User: The target is a TetR family transcriptional regulator C-terminal domain-containing protein from Enterobacteriaceae.
Target sequence: NPGRFKVLQNILESWQALVAACLSDALSSGEISSNMNNTQLAAIFWSGWEGAVMRSKLYCSTEPVYDFWSYFKTSVRYQSSQEATTDQ
Starting binder, the first reference: DDDELSEADQQLLESFQEAYKEAKKDPSPKKAFYKLIKSYLKAMKKYGPKSDLSSLFSNEEALDALSKLIDKDL

The two are predicted to dock like this:
Amino acid sequence: NPGRFKVLQNILESWQALVAACLSDALSSGEISSNMNNTQLAAIFWSGWEGAVMRSKLYCSTEPVYDFWSYFKTSVRYQSSQEATTDQ
Amino acid sequence: DDDELSEADQQLLESFQEAYKEAKKDPSPKKAFYKLIKSYLKAMKKYGPKSDLSSLFSNEEALDALSKLIDKDL
């Protein structure tokens, strides 16, 4: 149903926009760092999450979710090593 | 025309919109993002099984796994 695909697309784009808005604030504050902008990061998050869910279904395993989150979290971590140097 | 969201999909969208407003109250934008995703996962767990929109994204084990991972980071 083409009309249903259009509705689904609009909703997914709304979810992505809300995530992008939060990521924009996090990038501006310096709490995360990335070579990508907020829109790219949001698209990567949702595509990665969608892929992880699909693979988890196919392989009956949550390993794809763990791999996705580990990668995404690391990819947006503040790279001035604040987290790497929190060793007191 | 009336290609309106199913009731479950309407609840998902409304829940995420509300979660966004609540998440933005956190003074840490990074934590606000984590809270937004956490709220999304809770809504998907609740409404996803009944939702045509979320059938691609609905897997209870995957939702639980990401929820646990975010809890560790909050």
């Amino acid at each position: 149903n083409p009309g249903r695909f259009k509705v689904l697309q609009n909703i997914l784009e709304s979810w992505q926009a809300l995530v992008a808005a939060c990521l924009s604030d996090a990038l501006s504050s310096g709490e995360i760092s990335s070579n990508m902008n907020n829109t790219q990061l949001a698209a990567i998050f949702w595509s990665g999450w969608e892929g992880a869910v699909m693979r988890s279904k196919l392989y009956c395993s949550t390993e794809p979710v763990y791999d996705f989150w580990s990668y995404f979290k690391t990819s947006v971590r503040y790279q001035s090593s604040q987290e790497a140097t929190t060793d007191q | 025309d009336d290609d309106e969201l199913s009731e479950a999909d309407q609840q998902l969208l409304e829940s995420f919109q509300e979660a966004y407003k609540e998440a933005k109250k956190d003074p840490s934008p990074k934590k606000a993002f984590y809270k937004l995703i956490k709220s999304y996962l809770k809504a998907m767990k609740k409404y996803g099984p009944k939702s045509d929109l979320s059938s691609l994204f609905s897997n209870e084990e995957a939702l639980d796994a990401l929820s646990k991972l975010i809890d560790k980071d909050l």
No binding was measured; the structures and the outcomes below all come from a structure prediction model.

User: First substitution: D3E. Asp3 sits in the binder's leading loop, lightly touching the target's Asn1, Gly3, Arg4 and Val7. Claim: the D3E candidate and the reference bind the target about equally. True or false?

Advisor: True; predicted binding is about equal, and the reference stays. Glu3 rests against the target's Lys6 and Val7 instead. The negative charge is kept, which probably explains how little changes.

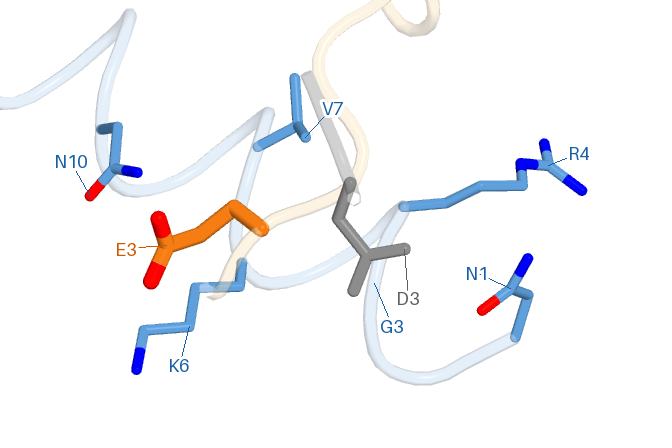
Binder substitution D3E beside the target's Arg4, Lys6 and Val7, with the old side chain in gray, the new one in orange and the target's residues in blue. In every panel, a dashed line is a polar contact in that particular model; the text follows the consensus of the predictions, so the two can differ.

User: Next, S28D. Ser28 lies in the loop before the binder's second helix and hydrogen-bonds to the target's Glu31. What's the verdict on S28D?

Advisor: Neutral: predicted binding is unchanged, so the reference stays. Asp28 loses that hydrogen bond and puts a negative charge near Glu31, which is also negative. That looks unfavorable, yet the model shows no penalty. Small new contacts at the binder's Leu53 and Leu56 may offset it.

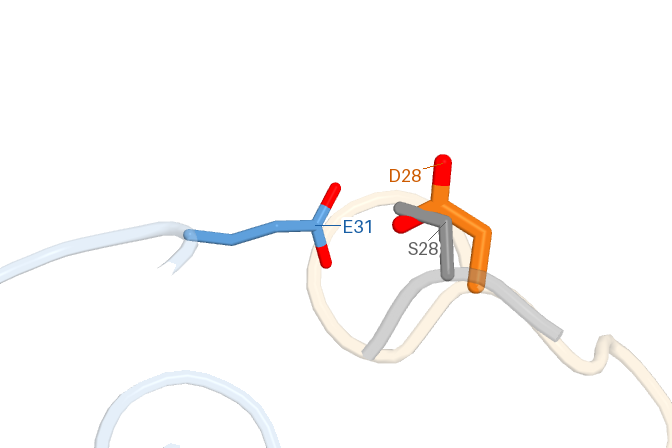
Binder substitution S28D facing the target's Glu31.

User: L66N is on the binder's third helix, where Leu66 nestles against the target's Trp49, Val65 and Trp69. I only have budget for variants that improve binding. Does L66N qualify?

Advisor: It doesn't; predicted binding drops by a large margin, and the reference stays. Asn66 keeps only Val65. The likely reason is that a polar side chain is a poor partner for greasy, aromatic surroundings. Nearby, the binder's Tyr40 loses its hydrogen bond to Trp49, and Leu63 loses contact with that same tryptophan.

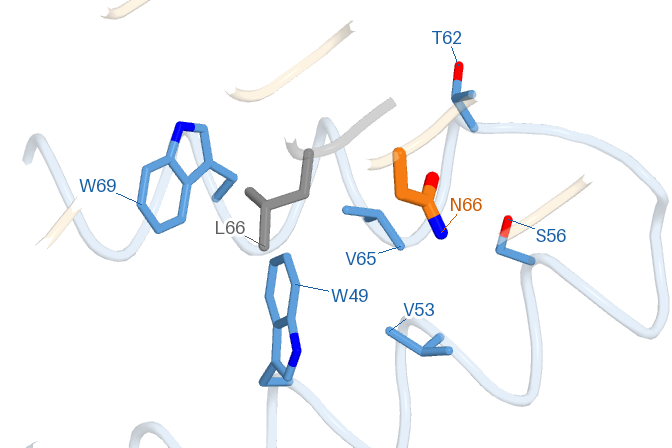
Binder substitution L66N near the target's Trp49, Val65 and Trp69.

User: Now L5F, in the leading loop. Leu5 sits against the target's Val7 and Ile11. Answer with up, down, or flat: how does the L5F variant affect binding?

Advisor: Flat, by prediction, and the reference stays. Phe5 keeps Val7 but trades Ile11 for Asn10, while the binder's Leu53 shifts from Trp15 toward Arg4 and Val7. Both side chains are hydrophobic, so either may serve at this edge.

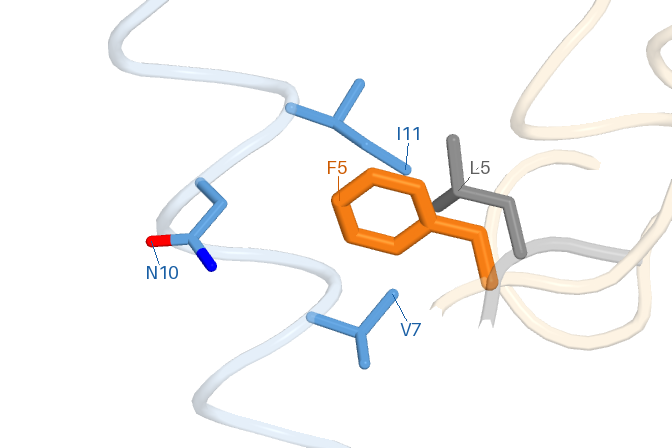
Binder substitution L5F near the target's Val7, Asn10 and Ile11.

User: K30L is at the start of the binder's second helix. Lys30 lies along the target's Glu31 and Ile32, and its backbone hydrogen-bonds to Glu31. Claim: the K30L candidate and the reference bind the target about equally. True or false?

Advisor: False; the candidate is predicted to bind better, and it becomes the reference. Leu30 keeps those contacts, backbone bond included, and adds the target's Tyr78. An uncharged, greasy side chain probably suits Ile32 and Tyr78 better than lysine does.

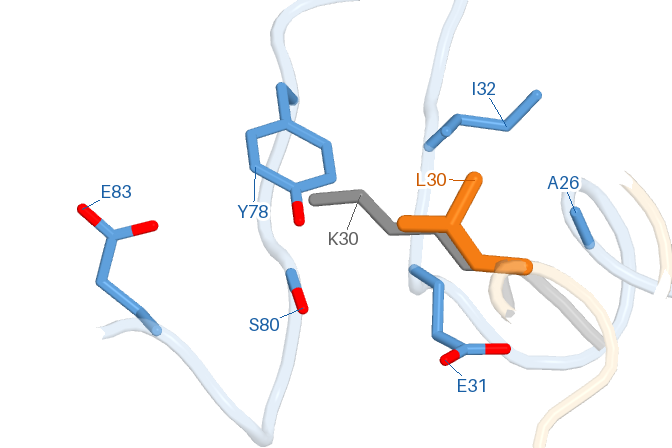
Binder substitution K30L near the target's Glu31, Ile32 and Tyr78.

User: With K30L carried forward, take F57Y. Phe57, in the loop before the third helix, touches the target's Leu12, Trp15 and Glu50. What's the verdict on F57Y?

Advisor: Neutral, with no predicted change in binding; the reference stays. Tyr57 gains a hydrogen bond to Glu50 but gives up Trp15. The polar gain and the lost aromatic contact may roughly cancel.

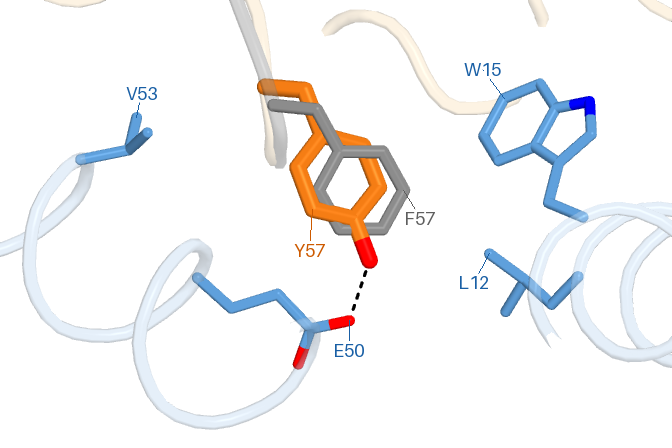
Binder substitution F57Y near the target's Leu12, Trp15 and Glu50.

User: I70A is on the third helix, where Ile70 leans on the target's Trp69. I only have budget for variants that improve binding. Does I70A qualify?

Advisor: It doesn't; predicted binding falls steeply, and the reference stays. Ala70 has no lasting contact with the target. Alanine is probably too small to cover Trp69. Other contacts go too, including the hydrogen bond between the binder's Tyr40 and the target's Trp49.

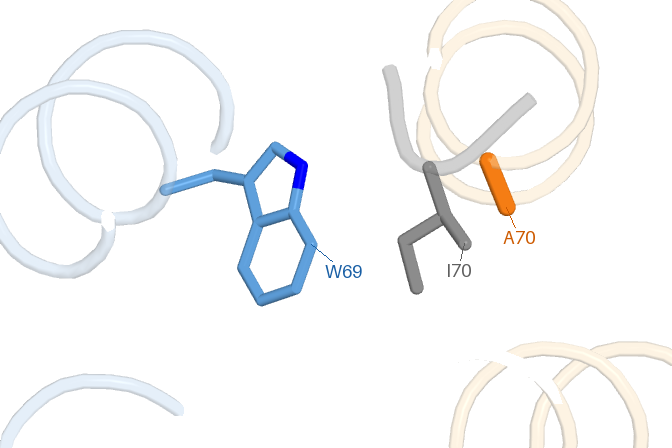
Binder substitution I70A beside the target's Trp69.

User: L36R falls mid-way along the second helix. Leu36 is set against the target's Leu18 and Val19. Answer with up, down, or flat: how does the L36R variant affect binding?

Advisor: Down, and the predicted loss is large; the reference stays. Arg36 still reaches the target's Trp15, Leu18 and Cys22, so contact alone isn't enough. The likely problem is a charged side chain among hydrophobic ones. The binder's Phe16 also lets go of Leu18, and its Leu53 of Trp15.

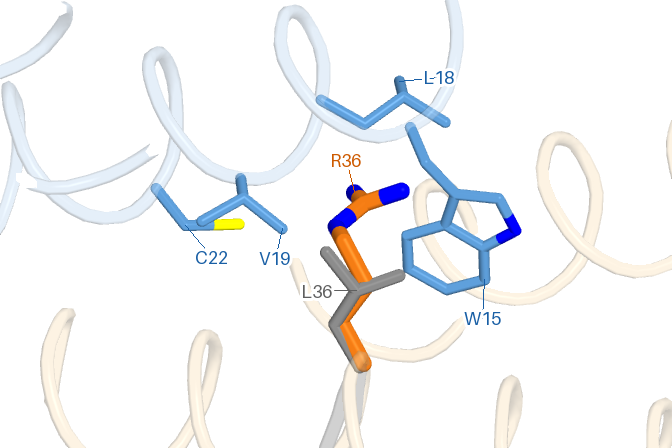
Binder substitution L36R among the target's Trp15, Leu18, Val19 and Cys22.

User: Back to position 30 with L30I. Leu30 touches the target's Glu31, Ile32 and Tyr78. Claim: the L30I candidate and the reference bind the target about equally. True or false?

Advisor: True, about equally in the model, so Leu30 stays. Ile30 swaps Tyr78 for the target's Ala26 and keeps the rest, including the backbone hydrogen bond to Glu31. This suggests that hydrophobic character matters more here than the exact shape.

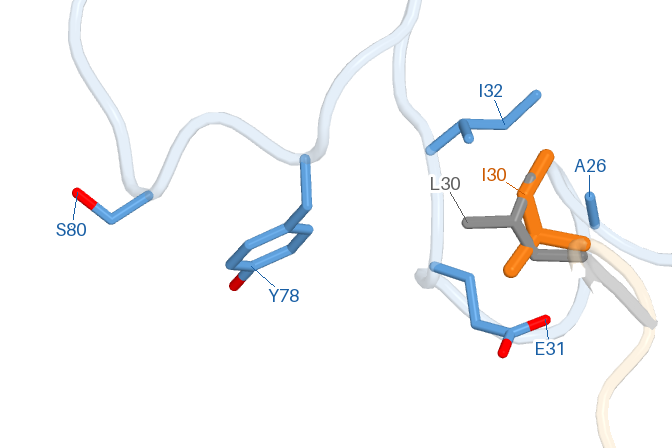
Binder substitution L30I near the target's Ala26, Glu31, Ile32 and Tyr78.

User: Y20F is on the binder's first helix. Tyr20 sits against the target's Leu18, Ala21 and Cys22. What's the verdict on Y20F?

Advisor: Neutral; binding is predicted to hold steady, and the reference stays. Phe20 touches the same residues. Tyrosine's hydroxyl makes no listed bond to the target, which probably explains why losing it costs nothing noticeable.

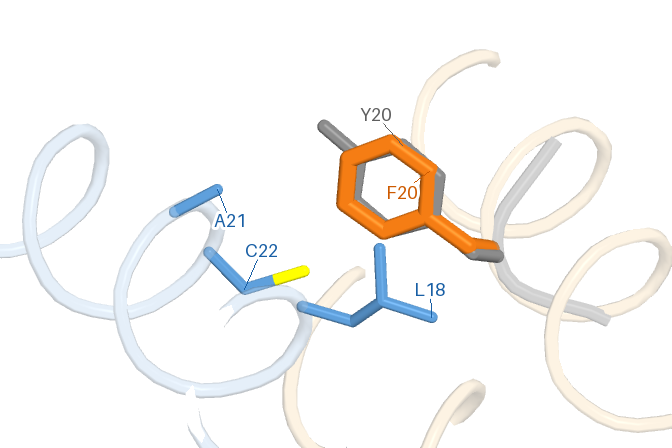
Binder substitution Y20F against the target's Leu18, Ala21 and Cys22.

User: S6D is in the leading loop, where Ser6 makes only slight contact with the target's Arg4. I only have budget for variants that improve binding. Does S6D qualify?

Advisor: It doesn't; predicted binding is flat, and the reference stays. Asp6 could in principle attract the positive Arg4, but it settles into no lasting contact with the target. That probably leaves its charge with little to contribute.

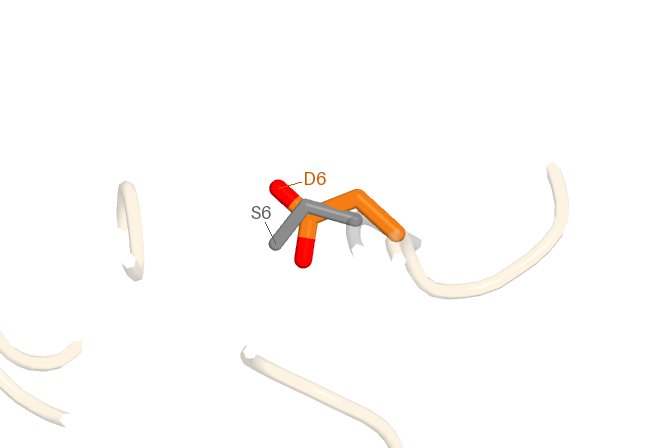
Binder substitution S6D, with no target residue close enough to be drawn.

User: L74W changes the binder's last residue. Leu74 has no steady contact with the target. Answer with up, down, or flat: how does the L74W variant affect binding?

Advisor: Down, a plain predicted loss, and the reference stays. Trp74 finds no steady contact either. The binder's Leu53 moves off Trp15 and onto Arg4, but that is far from position 74 in the sequence, and the contacts don't really explain the result.

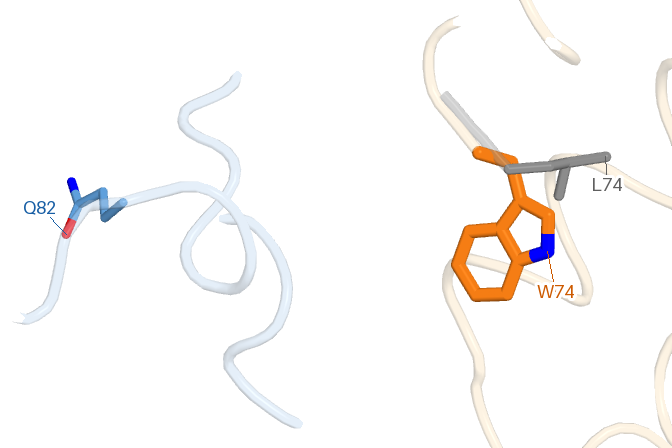
Binder substitution L74W at the chain's end, with the target's Gln82 drawn.

User: E4T is in the leading loop. Glu4 rests on the target's Val7. Claim: the E4T candidate and the reference bind the target about equally. True or false?

Advisor: True; the model puts them about level, and the reference stays. Thr4 only brushes the target's Arg4 and Val7. The glutamate's charge and length seem to add little here.

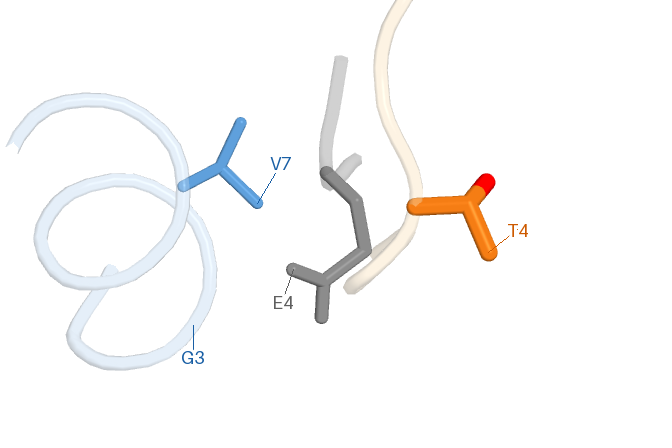
Binder substitution E4T near the target's Gly3 and Val7.

User: S58V is in the loop leading into the third helix. Ser58 hydrogen-bonds to the target's Lys57 through its backbone. What's the verdict on S58V?

Advisor: Favorable: binding is predicted to improve, and S58V joins K30L in the reference. Yet Val58 makes only light contact with the target's Val53 and Lys57, without the backbone bond. Elsewhere, the binder's Met44 now meets Trp15. The contacts at position 58 don't account for the gain.

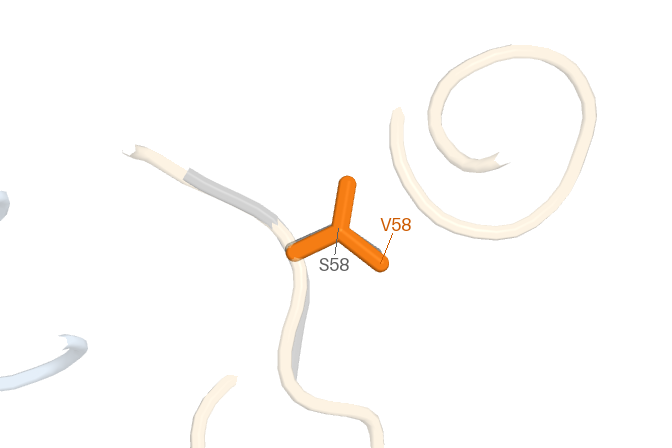
Binder substitution S58V, with no target residue close enough to be drawn.

User: Position 36 again, this time L36F. Leu36 touches the target's Leu18, Val19 and Cys22. I only have budget for variants that improve binding. Does L36F qualify?

Advisor: It doesn't; binding is predicted to go down, a plain loss, and the reference stays. Phe36 meets the same residues, but the binder's Asp9, Phe16 and Phe33 each lose a contact. The larger ring may be crowding a space that leucine fits.

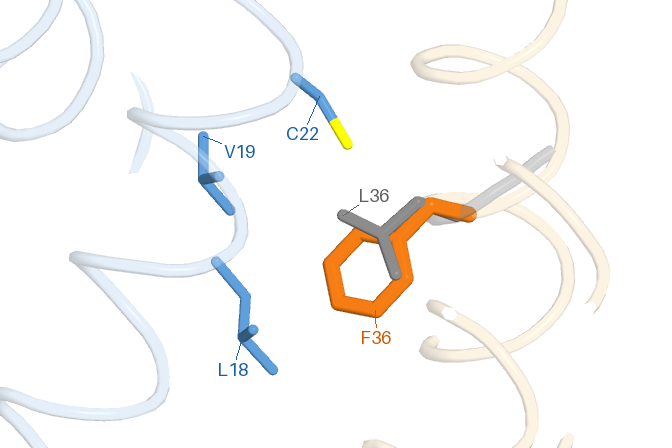
Binder substitution L36F against the target's Leu18, Val19 and Cys22.

User: A32W is on the second helix, where Ala32 just grazes the target's Cys22. Answer with up, down, or flat: how does the A32W variant affect binding?

Advisor: Down, with a large predicted loss; the reference stays. Trp32 lies against the target's Asp25, while the binder's Met44 loses Trp15 and its Phe57 loses both Leu12 and Trp15. Tryptophan's bulk probably disturbs the fit.

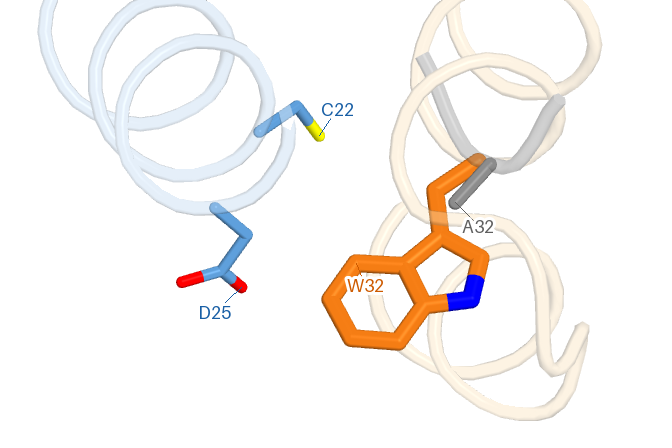
Binder substitution A32W near the target's Cys22 and Asp25.

User: L13Q is on the first helix. Leu13 makes slight contact with the target's Ser14. Claim: the L13Q candidate and the reference bind the target about equally. True or false?

Advisor: False; the candidate is predicted to bind better, and it becomes the reference. Gln13 hydrogen-bonds to the target's Ser14 and Trp15 and rests on Ile11. A polar side chain probably makes better use of this spot, even though the binder's Leu12 loses Trp15.

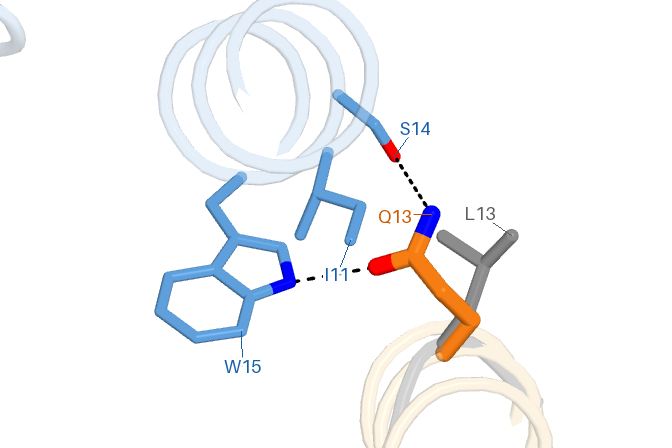
Binder substitution L13Q near the target's Ile11, Ser14 and Trp15.

User: L69Y is on the third helix. Leu69 touches the target's Val65, Tyr66 and Trp69. What's the verdict on L69Y?

Advisor: Neutral. Predicted binding is unchanged, and the reference stays. Tyr69 touches the same residues, so its aromatic ring appears to replace leucine adequately.

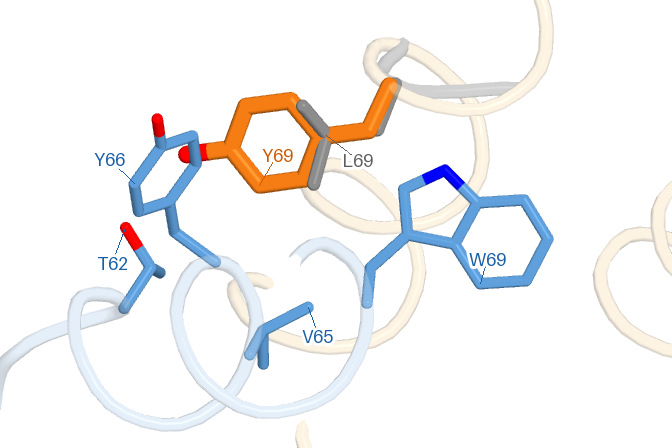
Binder substitution L69Y against the target's Val65, Tyr66 and Trp69.

User: And L69V, at the same position with the same starting contacts? I only have budget for variants that improve binding. Does L69V qualify?

Advisor: It doesn't; predicted binding is flat, and the reference stays. Val69 gives up Val65 but keeps Tyr66 and Trp69, and the binder's Ala65 picks up Tyr66. The smaller side chain is still hydrophobic, which is probably enough.

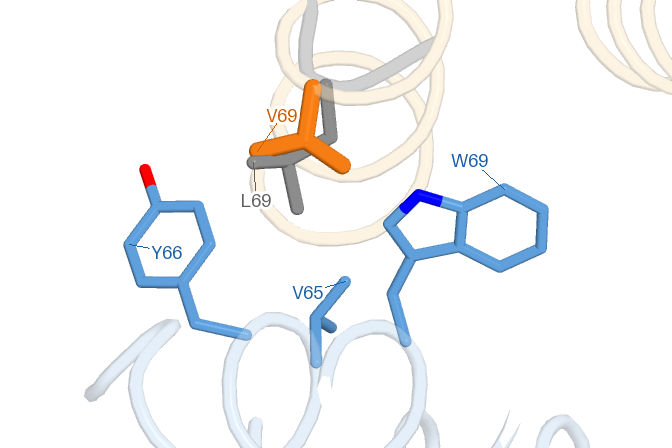
Binder substitution L69V near the target's Val65, Tyr66 and Trp69.

User: Which design is the overall best, and what does it carry?

Advisor: The best is the reference after L13Q, which combines K30L, S58V and L13Q. It is predicted to bind far better than the starting binder.
Final binder: DDDELSEADQQLQESFQEAYKEAKKDPSPLKAFYKLIKSYLKAMKKYGPKSDLSSLFVNEEALDALSKLIDKDL

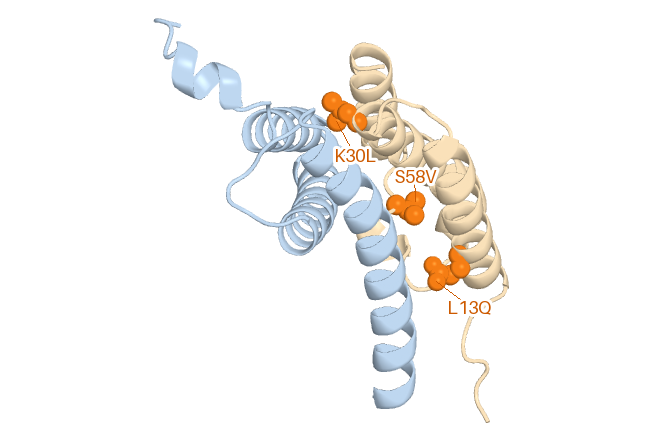
The whole final complex, with the target in pale blue, the binder in pale orange and the substituted side chains as orange spheres.

User: So what does this target want from a binder?

Advisor: The predictions favor a hydrophobic core with polar contacts placed around it. On the binder's third helix, Leu66 and Ile70 cover the target's Trp49, Val65 and Trp69; asparagine at 66 or alanine at 70 costs a great deal. Position 69 needs a hydrophobic or aromatic side chain but is flexible: leucine, valine and tyrosine score alike.

On the second helix, position 36 favors leucine against Leu18, Val19 and Cys22. Phenylalanine is worse there and arginine far worse. Position 30 favors leucine or isoleucine over lysine, and position 32 should stay small, since tryptophan is heavily penalized.

On the first helix, position 13 favors glutamine, which can hydrogen-bond to Ser14 and Trp15, while position 20 accepts tyrosine or phenylalanine. Valine at 58 is favored over serine, for reasons the contacts leave open.

The leading loop is forgiving: the changes tried at positions 3 to 6 make little difference. What to avoid is polar or charged groups in the hydrophobic core, bulk where the fit is close, and tryptophan at the chain's end, though that last penalty is unexplained.